Mutating a minibinder against an Actinomycetes site-specific integrase

The target, a site-specific integrase from Actinomycetes: MQLFTVDRRAAERYLDSPVMAGGDLGRLLQHRSISDGTPVFLDDETMLPVEPLCAWARTMSYEELSRSTLKDYGRIMARFAAHQAERGRDVVSATESDLVAYRRARTQLQQRPIGTSAWAKESGVLDQFYGFLKRTGRREHPPVRPAARGRNALSPRLRRGMDVRHLTLDQYRY

The starting 65-residue binder: MTEEEKEIFQNVLDKIEAALKSLSEEEIKTEKTKKIMSNLEFMKKYVENSLKYWKKVLYLVFFVQ

Predicted complex (target, then binder):
Amino acid sequence: MQLFTVDRRAAERYLDSPVMAGGDLGRLLQHRSISDGTPVFLDDETMLPVEPLCAWARTMSYEELSRSTLKDYGRIMARFAAHQAERGRDVVSATESDLVAYRRARTQLQQRPIGTSAWAKESGVLDQFYGFLKRTGRREHPPVRPAARGRNALSPRLRRGMDVRHLTLDQYRY
Amino acid sequence: MTEEEKEIFQNVLDKIEAALKSLSEEEIKTEKTKKIMSNLEFMKKYVENSLKYWKKVLYLVFFVQ
Repeated sequence: MQLFTVDRRAAERYLDSPVMAGGDLGRLLQHRSISDGTPVFLDDETMLPVEPLCAWARTMSYEELSRSTLKDYGRIMARFAAHQAERGRDVVSATESDLVAYRRARTQLQQRPIGTSAWAKESGVLDQFYGFLKRTGRREHPPVRPAARGRNALSPRLRRGMDVRHLTLDQYRY
Repeated sequence: MTEEEKEIFQNVLDKIEAALKSLSEEEIKTEKTKKIMSNLEFMKKYVENSLKYWKKVLYLVFFVQ
């Protein structure tokens, strides 16, 4: 699976063709309302869209996110998909155990472990993806409860002796 | 895919092929030109397979790697 990003002006730059000047291409793209920076997940062999990742990305593109944010979200999901593929598993049917193993890989086992803030961002994107699968009828229950509803298997571990009553969800939104 | 959508995809493919031909005829290829050609080869395969397997593709986008 390869990750690309939408660039509506790529036709203008590469093909010397105005894509947004109201031609057939501009009309098609305008009807879809797919913003620049939206992730595109393509199969290595066919270069066809990998579903439901592309459907998730299109839905996300309507939320007025920055191009850099959209690109980061695409990288996060592509990385998790690669982790699952290496284990002979997919993203749609991922279990709680899969997500716990992924957290360990990202925060502990890899050469340059990511910190709590970076993991909070990645787990937030995963929560959004599984929320999308539930809303669209592709999955009945997320593999873990959304972090916005309290601690789950993806939440950062608290330091020993820390008073949990003084922690809020704001401390996990970085 | 509708007939209108097929016509749009075919027009895009024709433009990609023309651009690739023009770039391949340049005697000196910069790193920028090589990157553009690489991206156009990915887009070519995407559009070709979208036309071939038209039931699987619901949209057309221009993308970069």

Two binder helices lay against the target, the first near its Leu15, Asp24 and Arg32, the second across its Tyr14, Met47 and Leu48. The binder's hydrophobic tail ran alongside target residues Phe4 to Asp7. Every structure and outcome here came from prediction, with nothing measured in an assay.

The first mutant had methionine in place of Ser50, which grazed target Leu48, and glutamine in place of Tyr59, which lay against target Arg32, Ile34, Pro49 and Arg58. Once these were introduced, predicted binding became far weaker. Met50 still only grazed Leu48, and Gln59 kept just Arg32, so losing the ring was the likelier cause.

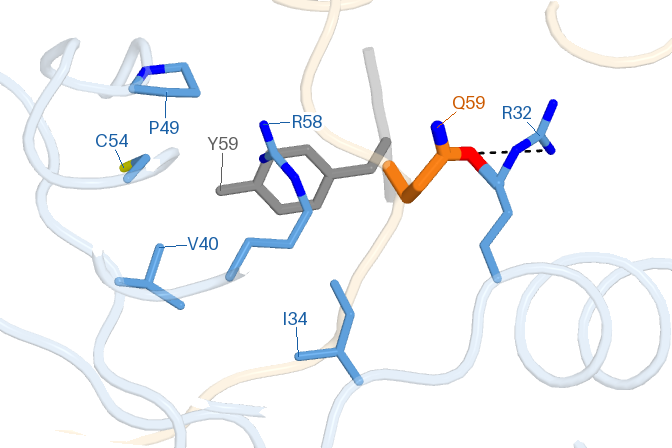
Glutamine (orange) in place of Tyr59 (gray), with target residues in blue, including Arg32, Ile34, Pro49 and Arg58. Throughout, dashed lines are the polar contacts of just the one model drawn; the text counts only contacts that most of the models share.

Next came phenylalanine in place of Tyr59 and leucine in place of Phe62, which touched target Ala10, Ala11 and Leu15 and paired its backbone with Asp7. Together they sharply reduced modelled binding. No reliable pose emerged, leaving open whether the missing hydroxyl or the missing ring mattered more.

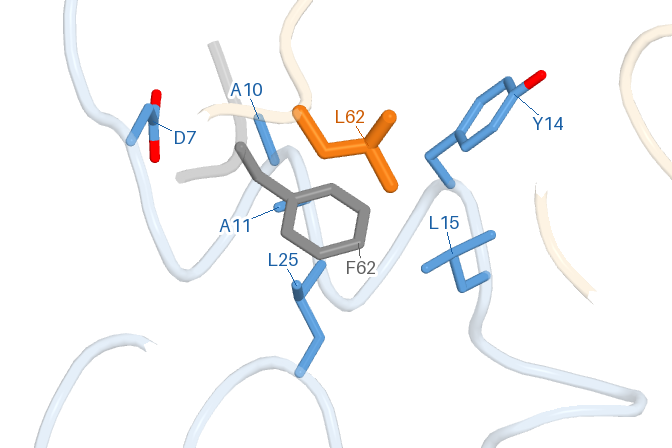
Leucine in place of Phe62, near target Asp7, Ala10, Ala11 and Leu15.

Glutamine in place of Glu4, which had no steady partner, accompanied glutamate in place of Leu40, which rested on target Tyr14. With both present, predicted engagement was far worse than for the current lead. The placement was uncertain, but a carboxylate would probably be costly to bury against that ring.

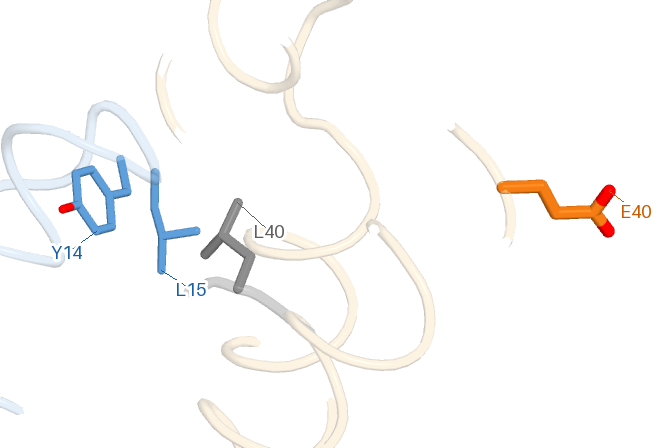
Glutamate in place of Leu40, overlaid on the earlier pose beside target Tyr14 and Leu15.

Serine in place of Lys15 came with methionine in place of Leu60. The lysine had touched target Leu15 and hydrogen-bonded to Ser17, while the leucine met target Leu28. In the model, this mutant appeared much worse at binding. The Ser17 and Leu28 contacts survived, and binder Val12 gained target Met20, but serine did not reach Leu15. Lost cover there, or methionine's flexibility, may have been responsible.

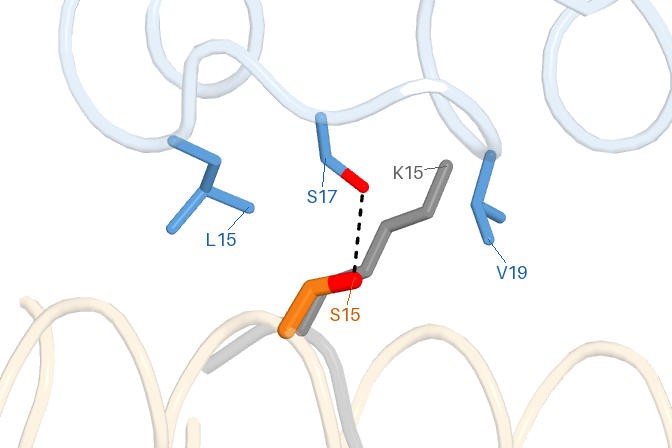
Serine in place of Lys15, near target Leu15, Ser17 and Val19.

Another mutant had lysine in place of Ile8, a neighbor of target Asp24, and phenylalanine in place of Val64, which paired its backbone with target Thr5 and touched Asp7 and Tyr14. It became a far weaker binder in the prediction, with no settled position. The ring may have crowded the tail, though the new charge could also have hurt.

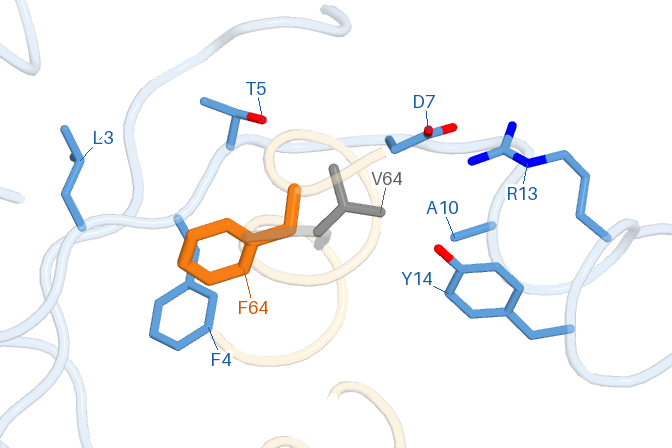
Phenylalanine in place of Val64, overlaid on the earlier pose near target Thr5, Asp7 and Tyr14.

Alanine in place of Val64 was then combined with leucine in place of Val12, which touched target Leu25, and asparagine in place of Gln65, which hydrogen-bonded to target Gln2 and lay on Phe4. The combination greatly reduced computed binding. Without a dependable structure, the three mutations could not be disentangled.

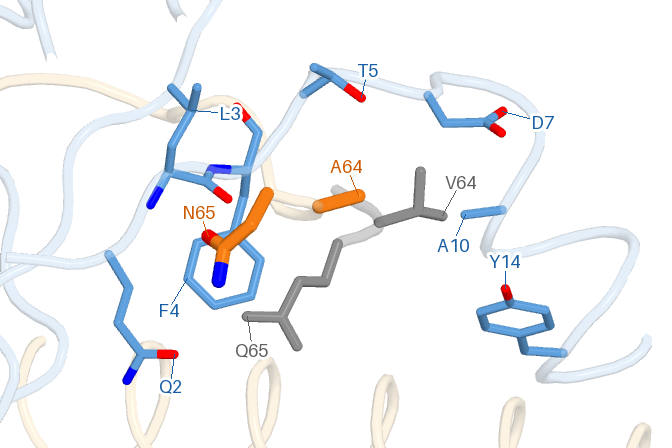
Alanine and asparagine in place of Val64 and Gln65, overlaid on the earlier pose near target Gln2, Phe4 and Thr5.

Isoleucine in place of Lys56, which brushed target Leu48, was paired with alanine in place of Val61, which sat against target Val6 and Ile34. The target was predicted to be held far less well. The pose was unresolved, but alanine plausibly left that hydrophobic patch underfilled.

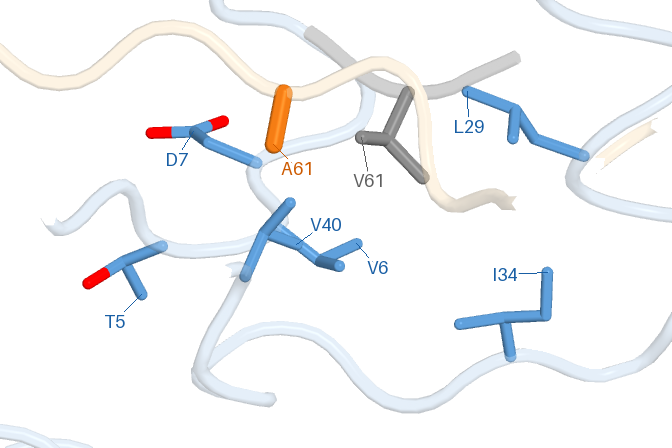
Alanine in place of Val61, near target Val6, Ile34 and Val40.

Then came methionine in place of the unengaged Glu4 and tyrosine in place of Phe62, beside target Ala10 and Ala11. These appeared to leave the modelled binder much worse, and without a clear pose. A hydroxyl may be poorly accommodated on so nonpolar a surface.

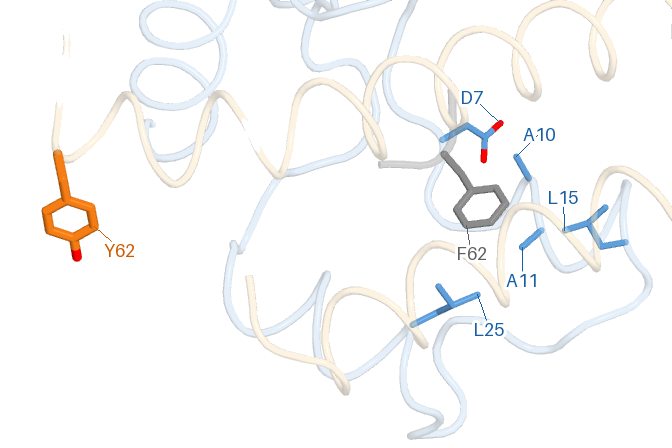
Tyrosine in place of Phe62, overlaid on the earlier pose near target Ala10, Ala11 and Leu25.

The next mutant carried methionine in place of Ile8, threonine in place of Gln65, and tyrosine in place of Phe63, whose ring met target Phe4 and Leu42. Once they were introduced, expected binding fell steeply. No trustworthy contacts emerged, so burial of the tyrosine hydroxyl remained only one possible cause.

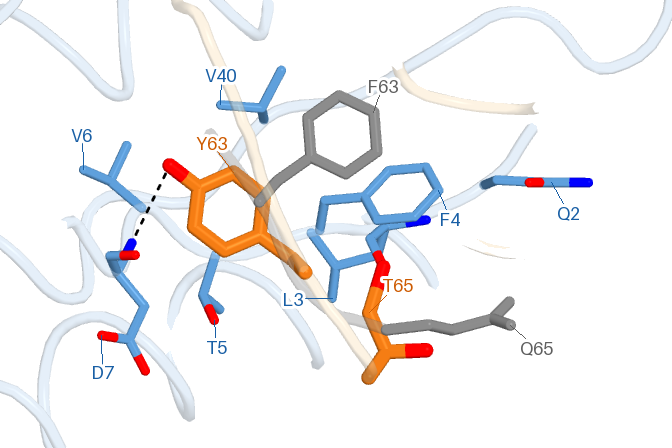
Tyrosine and threonine in place of Phe63 and Gln65, near target Gln2, Phe4 and Val6.

Leucine in place of Phe42, which lay on target Phe4 and Met47, joined isoleucine in place of Leu60 and alanine in place of Val64. This set strongly reduced predicted binding. The binder could not be placed reliably; lost aromatic packing may have contributed, but no mutation was isolated.

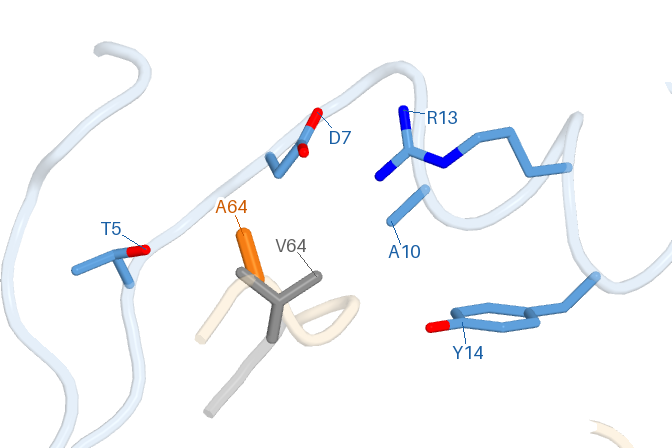
Alanine in place of Val64, near target Thr5, Asp7 and Tyr14.

Lysine in place of Glu5, leucine in place of Lys45 and tyrosine in place of Asn49 followed. The originals had made, respectively, a salt bridge to target Arg32 and hydrogen bonds to the target backbone at Glu45 and Thr46. Computed engagement was far poorer than for the current lead. No firm pose resulted, though repulsion from Arg32 and lost hydrogen bonds were reasonable suspects.

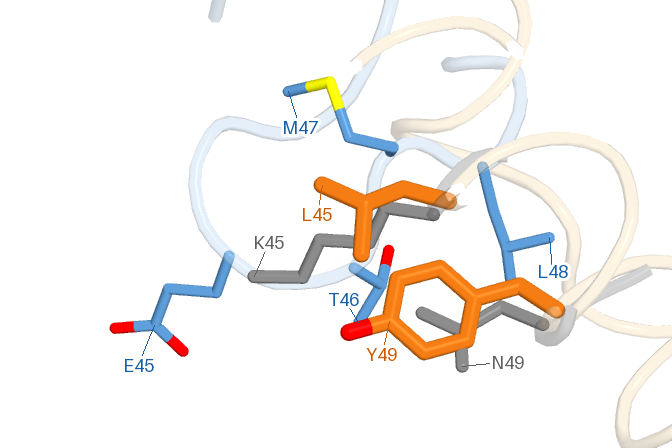
Tyrosine and leucine in place of Asn49 and Lys45, overlaid on the earlier pose along target Glu45 to Leu48.

Still on the starting sequence, lysine in place of Ala19 came with arginine in place of Ile36 and isoleucine in place of Leu60. The alanine had scarcely reached target Tyr14 and Leu15, while the other two touched target Tyr14 and Leu28, respectively. In the model, this mutant appeared better at binding, and it became the current lead.

Lys19 now reached target Leu15, and Arg36 lay on target Tyr14 while hydrogen-bonding to its backbone. Ile60 touched target Leu28 and Arg32, and its backbone bonded to Arg32 and Ser33. Binder Glu5, Leu40 and Met43 also gained packing, although Tyr53 left target Leu48. Long side chains with polar tips probably suited the edge of the hydrophobic patch, and a beta-branched residue may have kept the tail extended, but the credit belonged to the set.

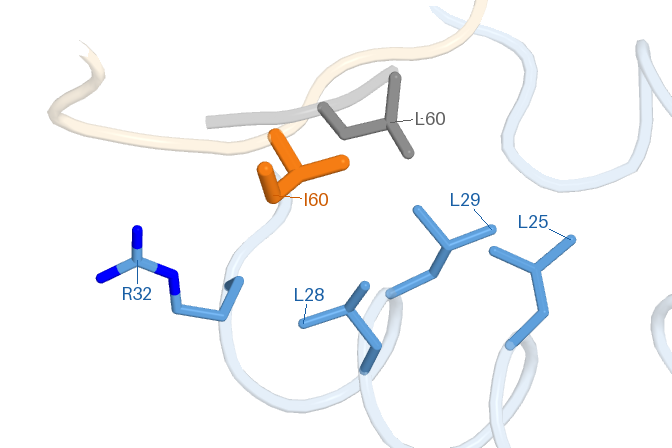
Isoleucine in place of Leu60, near target Leu25, Leu28, Leu29 and Arg32.

Onto this lead went lysine in place of Phe42, valine in place of Phe62 and proline in place of Phe63. Between them, the rings had covered target Gln2, Phe4, Ala11, Leu42 and Met47. Predicted binding became far weaker. The pose shifted, with Val62 pairing to target Thr5 instead of Asp7 and Pro63 retaining only Phe4. Lys42 hydrogen-bonded to target Gln2 and other polar contacts formed, but these apparently could not offset the lost packing, including that of binder Leu40 and Met43.

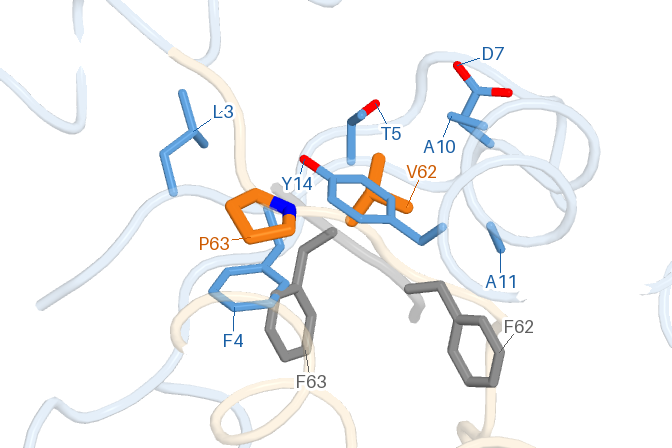
Valine and proline in place of Phe62 and Phe63 near target Phe4, Thr5 and Asp7, with the old binder overlaid on the new pose.

Aspartate in place of Glu5, which touched target Leu28 and Arg32, was paired with asparagine in place of Gln65, the partner of target Gln2 and Phe4. The pair greatly reduced modelled binding. Asp5 kept the salt bridge but lost Leu28, while Asn65 and binder Phe42 both lost Gln2. Shorter reach may have mattered, though such modest changes hardly explained so large a drop.

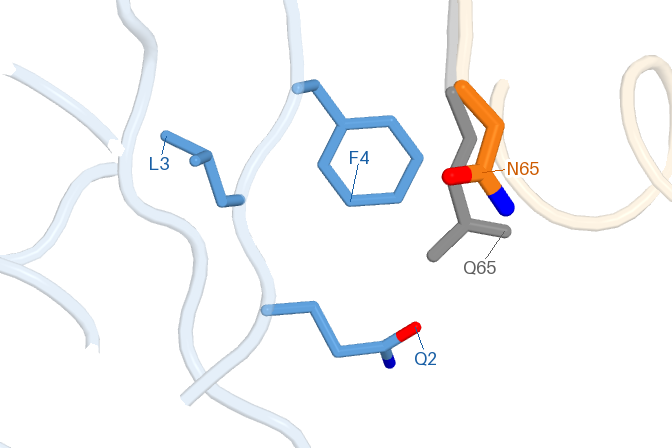
Asparagine in place of Gln65, near target Gln2, Leu3 and Phe4.

Next were lysine in place of Arg36, on target Tyr14, asparagine in place of Phe42, on target Gln2, Phe4 and Met47, and proline in place of Val64, paired with target Thr5. Predicted engagement was far worse than for the current lead. Lys36 lost the hydrogen bond, Asn42 kept only Met47, and Pro64 no longer paired with Thr5. Proline lacks an amide hydrogen, which could explain that last loss.

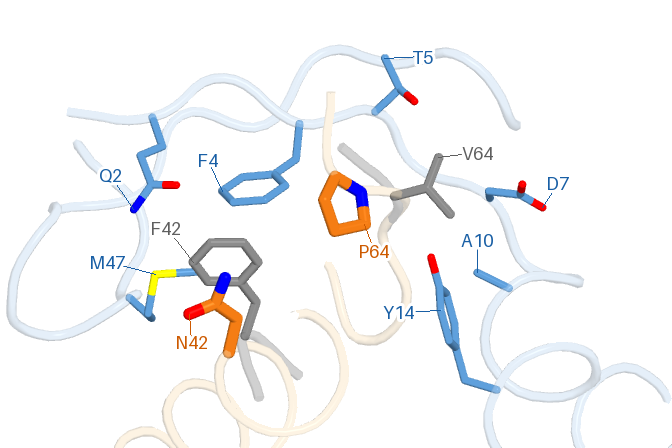
Proline and asparagine in place of Val64 and Phe42, near target Phe4, Thr5, Tyr14 and Met47.

Aspartate in place of Glu5, beside target Leu28 and Arg32, was also combined with alanine in place of Val64, beside target Thr5, Asp7 and Tyr14. In the model, these left the binder better at binding, and both were kept. Each new residue preserved its predecessor's contacts, while Gln65 lost its hydrogen bond to target Gln2, so the contacts did not explain the gain. Both mutations had appeared in poorer mutants, suggesting that their companions had done the damage or that their effects depended on context.

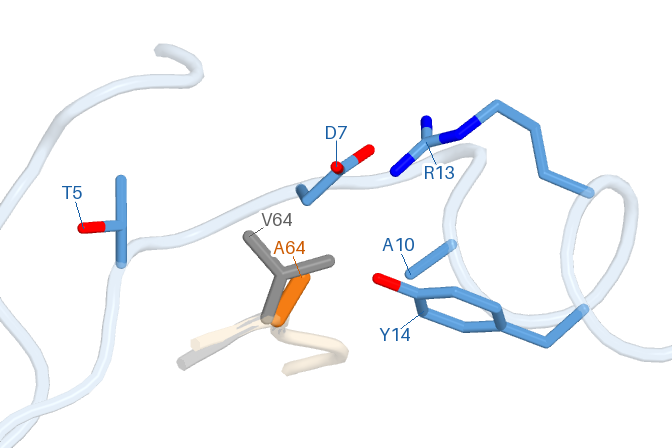
Alanine in place of Val64, with target Thr5, Asp7, Ala10, Arg13 and Tyr14.

That mutant was the best overall, predicted to bind far better than the start, and carried Asp5, Lys19, Arg36, Ile60 and Ala64: MTEEDKEIFQNVLDKIEAKLKSLSEEEIKTEKTKKRMSNLEFMKKYVENSLKYWKKVLYIVFFAQ

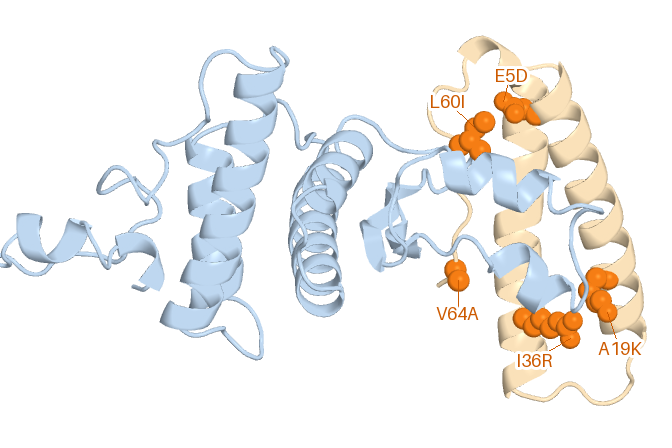
The final complex, with the target pale blue, the binder pale orange and the mutated side chains as orange spheres.

The predictions favored a binder tail that paired its backbone with target Thr5 and Asp7 and presented Tyr59, Ile60, Val61, Phe62 and Phe63 to the largely hydrophobic surface, followed by a small residue at 64. On the binder's helices, they favored an acid at 5 facing target Arg32, Phe42 over target Phe4 and Met47, and Lys15, Lys19, Arg36 and a nonpolar Leu40 around target Tyr14 and Leu15. Binder Ile8, Asn49 and Gln65 were also retained throughout. The predictions disfavored mutants that removed or hydroxylated the phenylalanine rings, put proline in the tail or bulk at 64, charged position 40, or reversed the charge at 5. Because every mutant carried several mutations, each of these preferences remained an inference.